A nanobody against an actinomycete cupin domain

The site on this cupin domain-containing protein from Actinomycetes posed a problem of mixed chemistry. Acidic side chains and an arginine lay among nonpolar groups, so a binder had to accommodate both signs of charge while covering hydrophobic surface. All structures and binding outcomes reported here were predicted by computation, and none was measured.

Target sequence: MGDLFEESVNGSPAVNRFVDTIGFSFGVDARKSRLTPKSFDHLEVFLGVLEPYGSTGVEPYSHGDSEELLLVIDGEVEATVGDQTFHLSALDSLPYSSSKAHRVAESAGEQATVLWAIAPPSY

Starting nanobody (VHH) sequence: QVQLQESGGGLVQAGGSLRLSCAASGSDISDYETTWYRQAPGKQREWVATMYRDGYELYASSVEGRFTLSRDNAKNTVYLQMNSLKPEDTAVYYCNLKLLFDKYWGQGTQVTVSS

Predicted complex (target, then binder):
């Protein structure tokens, strides 16, 4: 348990129930949900759902200057970082700098679920 | 055991409409994402639309504006209303229920759109 002041300001820890997850459309045929509070200063984590051949967008993008990890939870994706392309399947991960242009797309024709961890937050 | 039954397919003229149903038994359909896929002969299976658990709907660009998802929790059924049908919509349509690693498929229902 954190100190009393931090709990009073930030509240107690609470479970994010997957059944209650609220997401946003992003990119092409994709949704993401924030798993970490916006008040976190050091860590930002998103859950992503990519429909078949869905992606973070038509074009690669960058954001801030953070260390980022892509983890595949289920399915298969193709990740582009700079001019390199990587294929990832379930439980594969790819670390990179968020300042490099990057893109993630579902690559096997079935829904994929991914996680992005970003430190520090850049969204 | 969770089972899915698709229905509502058939032969229709271009410009016509059909409503597909995906009826679930053995589980509450509102606990799952419901996805429609379609597959034409000799082609890869194509994603059509997903209704997420929070009710948000996402459509493939080829069907957006023409197809509409809806859900009737009392009948434990998700619907795909297909309007302004085109010959390229001809396919077997499959319903899929998913919650993370739990996945269930229906048998498919044929939709044929004549010109």
């Amino acid at each position: 348990m954190g100190d009393l002041f931090e709990e009073s300001v930030n509240g107690s820890p609470a479970v994010n129930r997957f059944v209650d997850t609220i997401g946003f459309s992003f990119g092409v045929d994709a949704r993401k949900s924030r798993l970490t509070p916006k008040s976190f200063d050091h860590l930002e984590v998103f859950l992503g759902v990519l429909e078949p051949y869905g992606s973070t967008g038509v074009e690669p993008y960058s954001h801030g200057d953070s260390e980022e990890l892509l983890l595949v939870i289920d399915g298969e994706v193709e990740a582009t970082v700079g001019d390199q392309t990587f294929h990832l399947s379930a439980l594969d991960s790819l670390p990179y700098s968020s300042s490099k242009a990057h893109r993630v797309a579902e690559s096997a024709g079935e829904q994929a679920t991914v996680l992005w961890a970003i430190a520090p937050p850049s969204y | 055991q969770v089972q899915l039954q698709e229905s509502g397919g058939g032969l229709v003229q271009a410009g016509g409409s059909l409503r597909l149903s995906c009826a679930a038994s053995g589980s509450d359909i509102s606990d799952y994402e419901t996805t429609w896929y379609r597959q034409a002969p000799g082609k890869q299976r194509e994603w059509v639309a997903t209704m997420y658990r929070d009710g948000y709907e996402l459509y493939a660009s080829s069907v957006e504006g023409r197809f509409t998802l809806s859900r009737d929790n009392a009948k434990n059924t998700v619907y795909l209303q297909m309007n302004s049908l085109k010959p390229e919509d001809t396919a077997v349509y499959y319903c899929n229920l998913k919650l993370l690693f739990d996945k269930y498929w229906g048998q498919g229902t044929q939709v044929t759109v004549s010109s």

Residues were numbered sequentially along each chain, without an antibody numbering scheme. In the starting model, the binder's CDR2 lay against target V19, S25, D29, R31 and E51, while CDR3 reached target F18, D74 and Q111. Framework residues also took part, with binder W47 against target D29, E51 and P52. Each candidate was made by editing the binder that was best at the time, called the incumbent, and was compared with it.

(1) After Y56D in CDR2, the binder was predicted to hold the target more tightly than the starting design did. Y56 had hydrogen-bonded to target S25 and rested against target R31, whereas D56 formed a salt bridge with R31. Pairing the arginine with a carboxylate may have been worth more than the tyrosine's contacts. Binder D54 also gained a hydrogen bond to the backbone of target G23, and binder E33 no longer lay close to the like charge of target E51. This candidate became the incumbent.

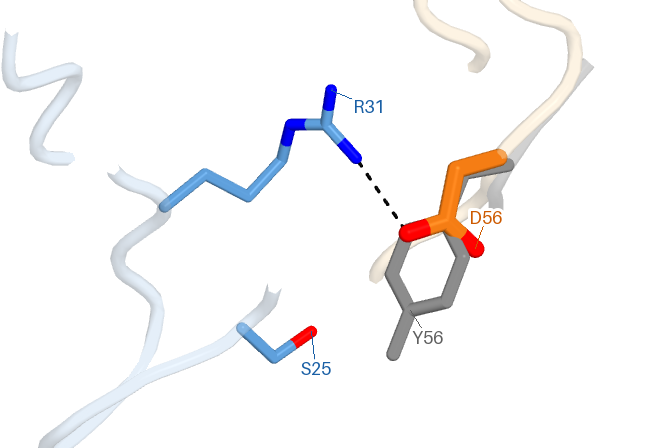
Y56D is shown near target S25 and R31, with the old side chain in gray, the new one in orange and target residues in blue. Each close-up shows one of several predicted models, with close polar atoms joined by dashes; a bond that most other predictions lack is treated as absent in the text.

(2) Binding was modelled for D54K and L58M in CDR2 together with F101Y in CDR3, and the combination helped. The binder settled into a different pose. D54 had engaged target G23 and R31, but K54 lay against D20 on the target helix and formed a salt bridge with it. L58 had covered target D29, A30 and R31, while M58 met I22, F24 and R31, a more hydrophobic setting suited to its flexible nonpolar chain. Y101 lost the contact that F101 had made with target D74.

In the framework, Y37 gained a hydrogen bond to target E51 and contact with P52, both of which W47 lost, and Q44 met target Y53. Binder E33 gave up its hydrogen bond to target Q111 and now paired with R31, while binder D56 lay against target I22. No single edit could be credited, and all three were carried forward.

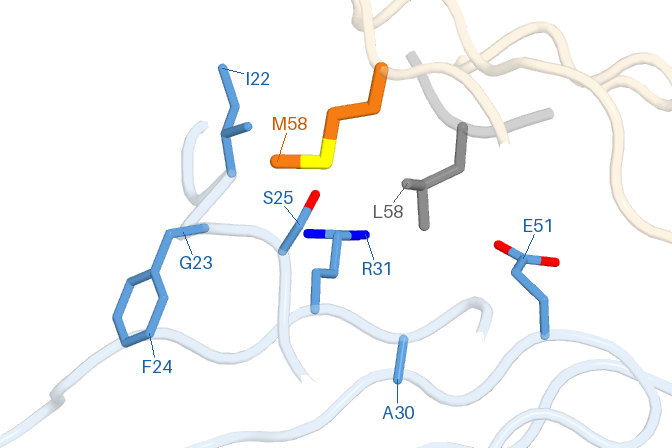
L58M is shown with target I22, G23, F24, S25, A30, R31 and E51.

(3) E33D in CDR1 with D56L in CDR2 disfavored binding in the prediction. D33 kept the salt bridge to target R31, and L56 touched target I22 as D56 had. The losses lay elsewhere, in the salt bridge from binder R53 to target D20 and the contact of binder L100 with target V19. A loosened hold on the helix may have been the cost, and the pair was dropped.

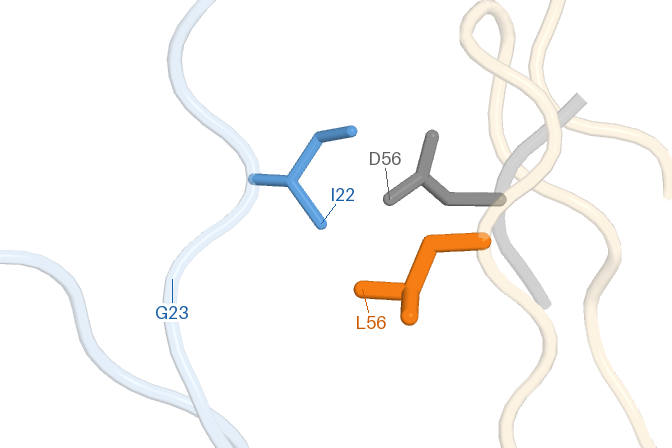
D56L is shown with target I22 and G23.

(4) With L99Y in CDR3, the binder was expected to hold the target more loosely than the incumbent did. Leucine and the larger, more polar tyrosine both rested on target V19, so the contacts did not explain the decline. The incumbent was retained.

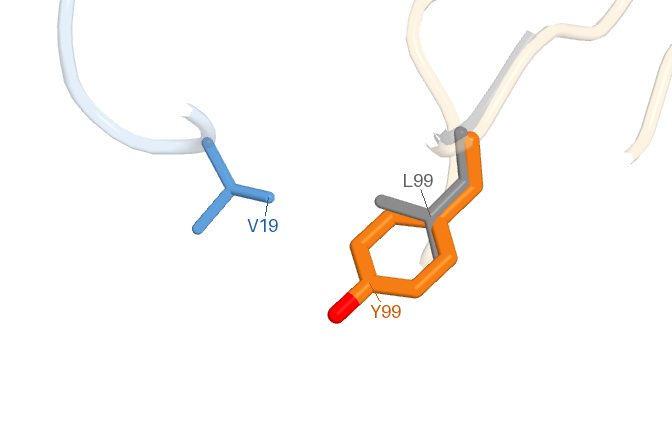
L99Y is shown with target V19.

(5) Evaluation of Y52R in CDR2 with Y101A in CDR3 indicated that the pair hurt predicted binding. Y52 had lain against target I22 and R31 and hydrogen-bonded to R31. R52 lost these contacts and brought a positive charge close to that arginine, while binder D56 parted from I22. Neither residue at position 101 had a persistent target contact, which made position 52 the likelier cause, although the edits were not separated. Neither was kept.

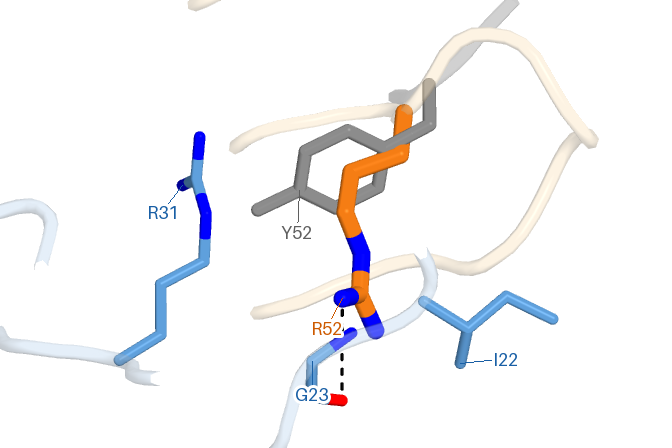
Y52R is shown with target I22, G23 and R31.

(6) Y52L and D56T in CDR2, combined with K103E in CDR3, strongly disfavored modelled binding. The candidate could not be placed reliably on the target, so its contacts were unknown. The edits removed the tyrosine that spanned target I22 and R31, changed another neighbor of I22, and reversed a charge that had grazed the acidic target D74. Any of these could have contributed, and the set was discarded.

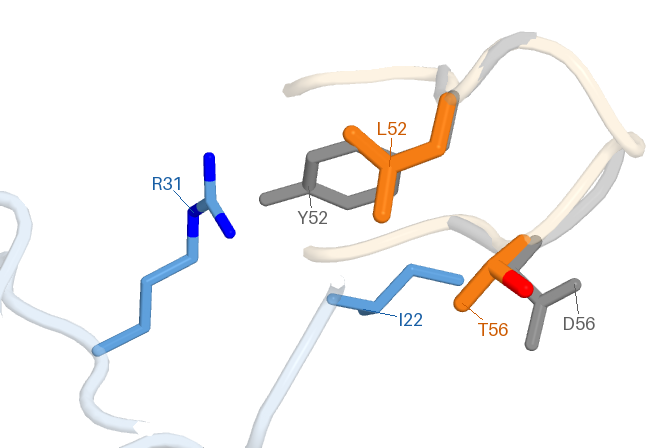
Y52L and D56T are shown with target I22 and R31, with the variant laid onto the earlier design's pose.

(7) After E33D alone, the binder was predicted to hold the target about as tightly as the incumbent, which stayed in place. The shorter aspartate kept the negative charge but had no stable target contact, where E33 had formed a salt bridge with target R31. The direct bridge therefore appeared dispensable. The result also suggested that D56L, alone or in combination, accounted for the decline in candidate 3.

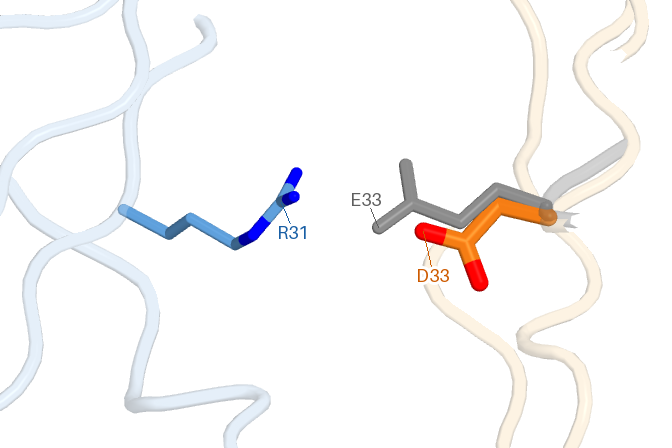
E33D is shown with target R31.

(8) Binding was computed for M58Y in CDR2, which hurt it severely. Methionine had nestled against target I22, F24 and R31. Tyrosine instead lay on target G23 and hydrogen-bonded to its backbone, and binder Y52 lost contact with I22. The rigid ring apparently could not fit where the flexible chain had, and the new hydrogen bond did not compensate. M58 was retained.

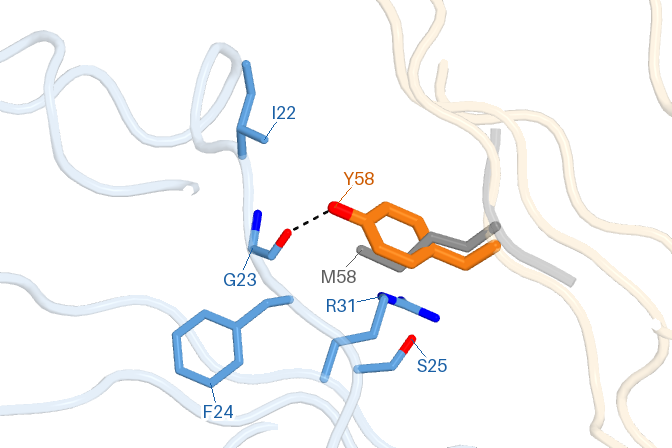
M58Y is shown with target I22, G23, F24, S25 and R31.

(9) R53I in CDR2 together with L99Y in CDR3 favored binding in the model. R53 had contacted target V19, hydrogen-bonded to its backbone and formed a salt bridge with target D20, whereas I53 only brushed V19. Y99 stayed on V19. Binder L100 lost contact with target F18 and V19, and binder K54 lost its packing against D20 but kept the salt bridge.

These thinner contacts did not explain the gain. Because L99Y alone had hurt the same incumbent, the benefit was attributable to R53I, at least in the presence of Y99. The arginine may have been costly to desolvate, or redundant beside K54. Both edits entered the new incumbent.

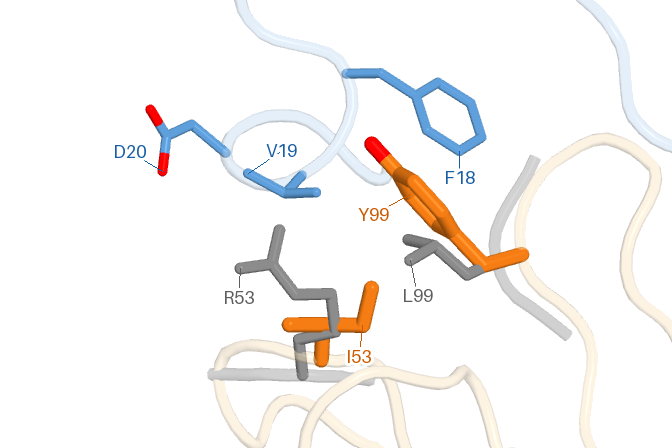
R53I and L99Y are shown with target F18, V19 and D20.

(10) With E33S in CDR1, the predicted hold on the target was looser than the incumbent's. Serine lost the salt bridge to target R31 and found no lasting contact of its own, although binder L100 regained target F18. Aspartate had lost the same bridge without penalty in the previous incumbent, so negative charge near R31 may have mattered more than direct pairing. E33 was kept.

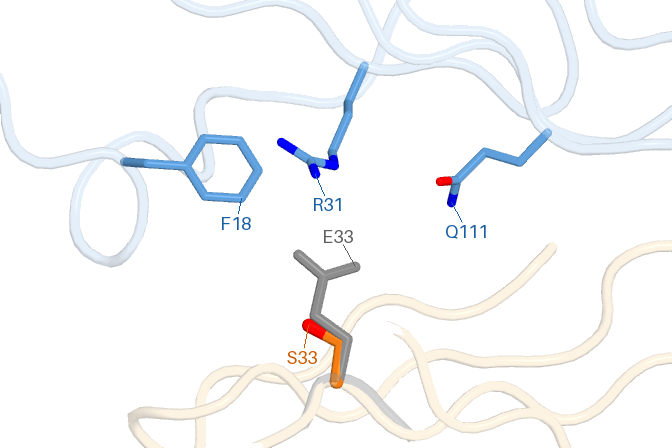
E33S is shown with target F18, R31 and Q111.

(11) K54D in CDR2 was evaluated and greatly hurt predicted binding. No dependable arrangement of the complex emerged. K54 had formed a salt bridge with target D20, and in the incumbent's pose an aspartate would presumably have replaced that attraction with repulsion. This single edit showed how much the incumbent's model relied on the lysine, which was retained.

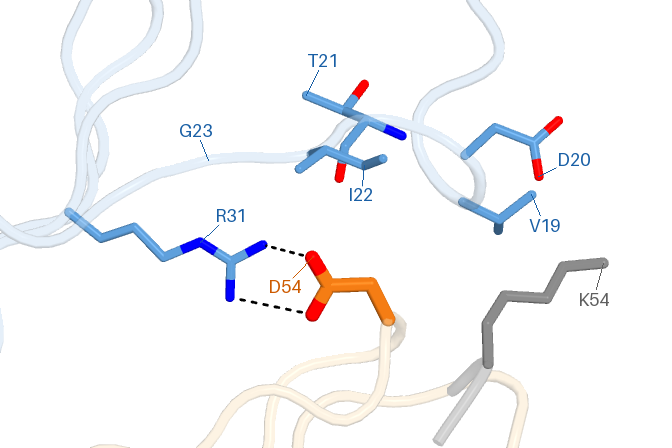
K54D is shown with target V19, D20, T21, I22, G23 and R31.

(12) Y52H in CDR2 disfavored computed binding. Histidine kept contact with target I22, added V19 and D20, and hydrogen-bonded to the V19 backbone, while binder M58 gained target S25. However, the packing and hydrogen bond that tyrosine had offered target R31 were gone. The new contacts along the helix seemed a poor exchange for them, and Y52 stayed.

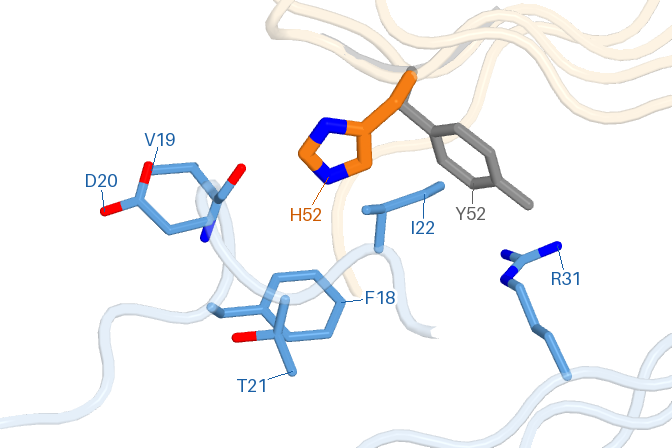
Y52H is shown with target F18, V19, D20, T21, I22 and R31.

(13) After D56P in CDR2 and Y101R in CDR3, the binder was expected to hold on more loosely than the incumbent. Proline sat more fully against target I22, which D56 had only skimmed, and position 101 had no sustained target contact before or after. The contacts did not account for the decline. Proline's backbone restraint or the shift toward positive charge might have done so, and the pair was not kept.

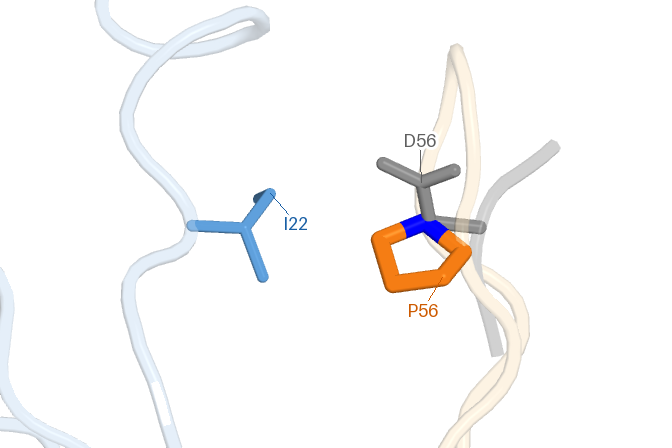
D56P is shown with target I22.

(14) Binding was modelled for K54D in CDR2 with Y99F in CDR3, and the pair hurt it greatly. The pose shifted as D54, lacking the lysine's bridge to target D20, engaged target I22, the G23 backbone and R31. F99 covered target F18 as well as V19. Binder Y37 lost target E51 and P52, while W47 regained its hydrogen bond to E51 and its contact with P52, and binder E33 again bonded to target Q111. These contacts resembled the arrangement before candidate 2, suggesting that the charge at position 54 helped select the pose. K54D had been very damaging alone, so the effect of Y99F remained unclear. The incumbent stood.

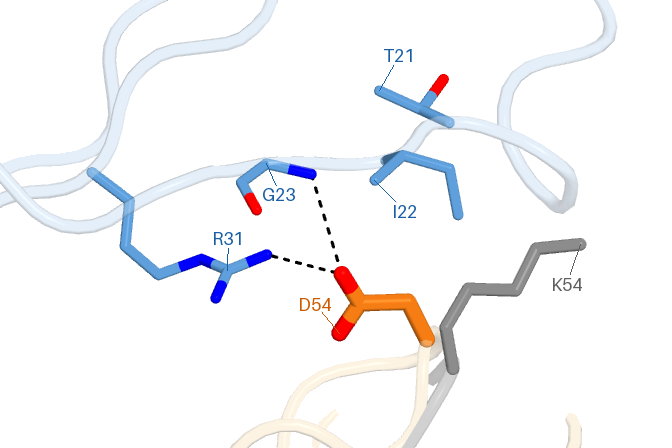
K54D is shown with target T21, I22, G23 and R31, with the old binder laid onto the new pose.

(15) T50S and Y52I in CDR2, with Y99K in CDR3, disfavored predicted binding. S50 made only glancing contact with target R31 and E51, much as T50 had with E51. I52 kept target I22 but lost R31, and the charged K99 left the nonpolar target V19, which binder I53 now contacted more fully. Binder E33 gained a hydrogen bond to target Q111 but came close to the like charge of E51. Several causes were thus plausible, and none of the edits was carried forward.

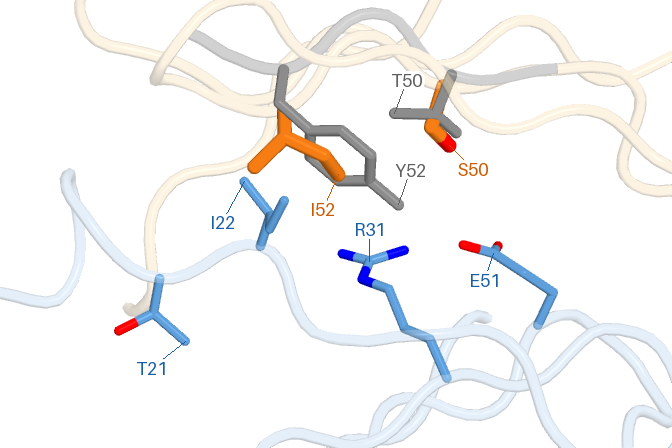
Y52I and T50S are shown with target T21, I22, R31 and E51.

(16) With E33M in CDR1 and T50H in CDR2, the binder was predicted to hold the target far more loosely than the incumbent. The model yielded no trustworthy placement. Methionine removed the charge that had paired with target R31, and histidine added bulk where threonine had just reached target E51. Their effects could not be separated, and both were discarded.

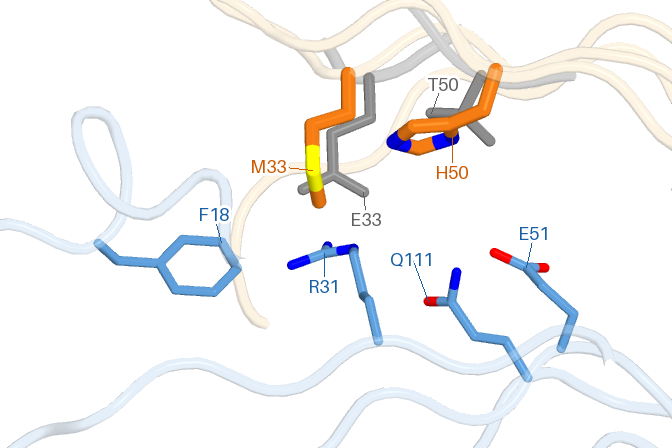
E33M and T50H are shown with target F18, R31, E51 and Q111.

The best design overall was candidate 9, which carried R53I, D54K, Y56D, L58M, L99Y and F101Y. Its interface was modelled with confidence, and its predicted binding was far better than that of the starting design.

Final nanobody sequence: QVQLQESGGGLVQAGGSLRLSCAASGSDISDYETTWYRQAPGKQREWVATMYIKGDEMYASSVEGRFTLSRDNAKNTVYLQMNSLKPEDTAVYYCNLKYLYDKYWGQGTQVTVSS

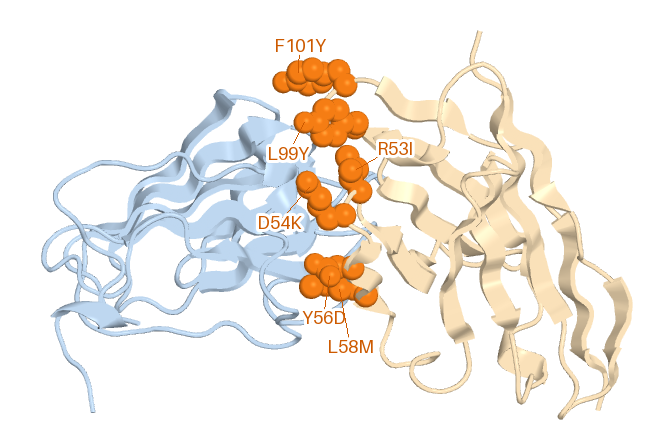
The whole final complex is shown with the target in pale blue, the binder in pale orange and the side chains that differ from the start as orange spheres.

The predictions favored a binder with a lysine at position 54 to pair with target D20, a flexible methionine at 58 against target I22, F24 and R31, and a tyrosine at 52 spanning I22 and R31. They also favored an acidic residue at binder position 33, near R31. Aspartate was preferred to tyrosine at 56, and no later candidate that replaced it improved. Beside target V19, isoleucine at 53 was preferred to arginine when position 99 was tyrosine, although that tyrosine was no gain by itself. Binder Y37, Q44 and W47 completed the interface at target D29, E51, P52 and Y53, as did binder K98 at target Q111, but these positions were never varied.

The clearest changes to avoid, according to the predictions, were an acid at binder position 54 in this pose, a tyrosine at 58 and a serine at 33. Every candidate that replaced Y52 also fared worse, including the one that put an arginine next to target R31. Added contacts alone were a poor guide to predicted binding, and charge and shape suited to target D20, I22 and R31 appeared to matter more.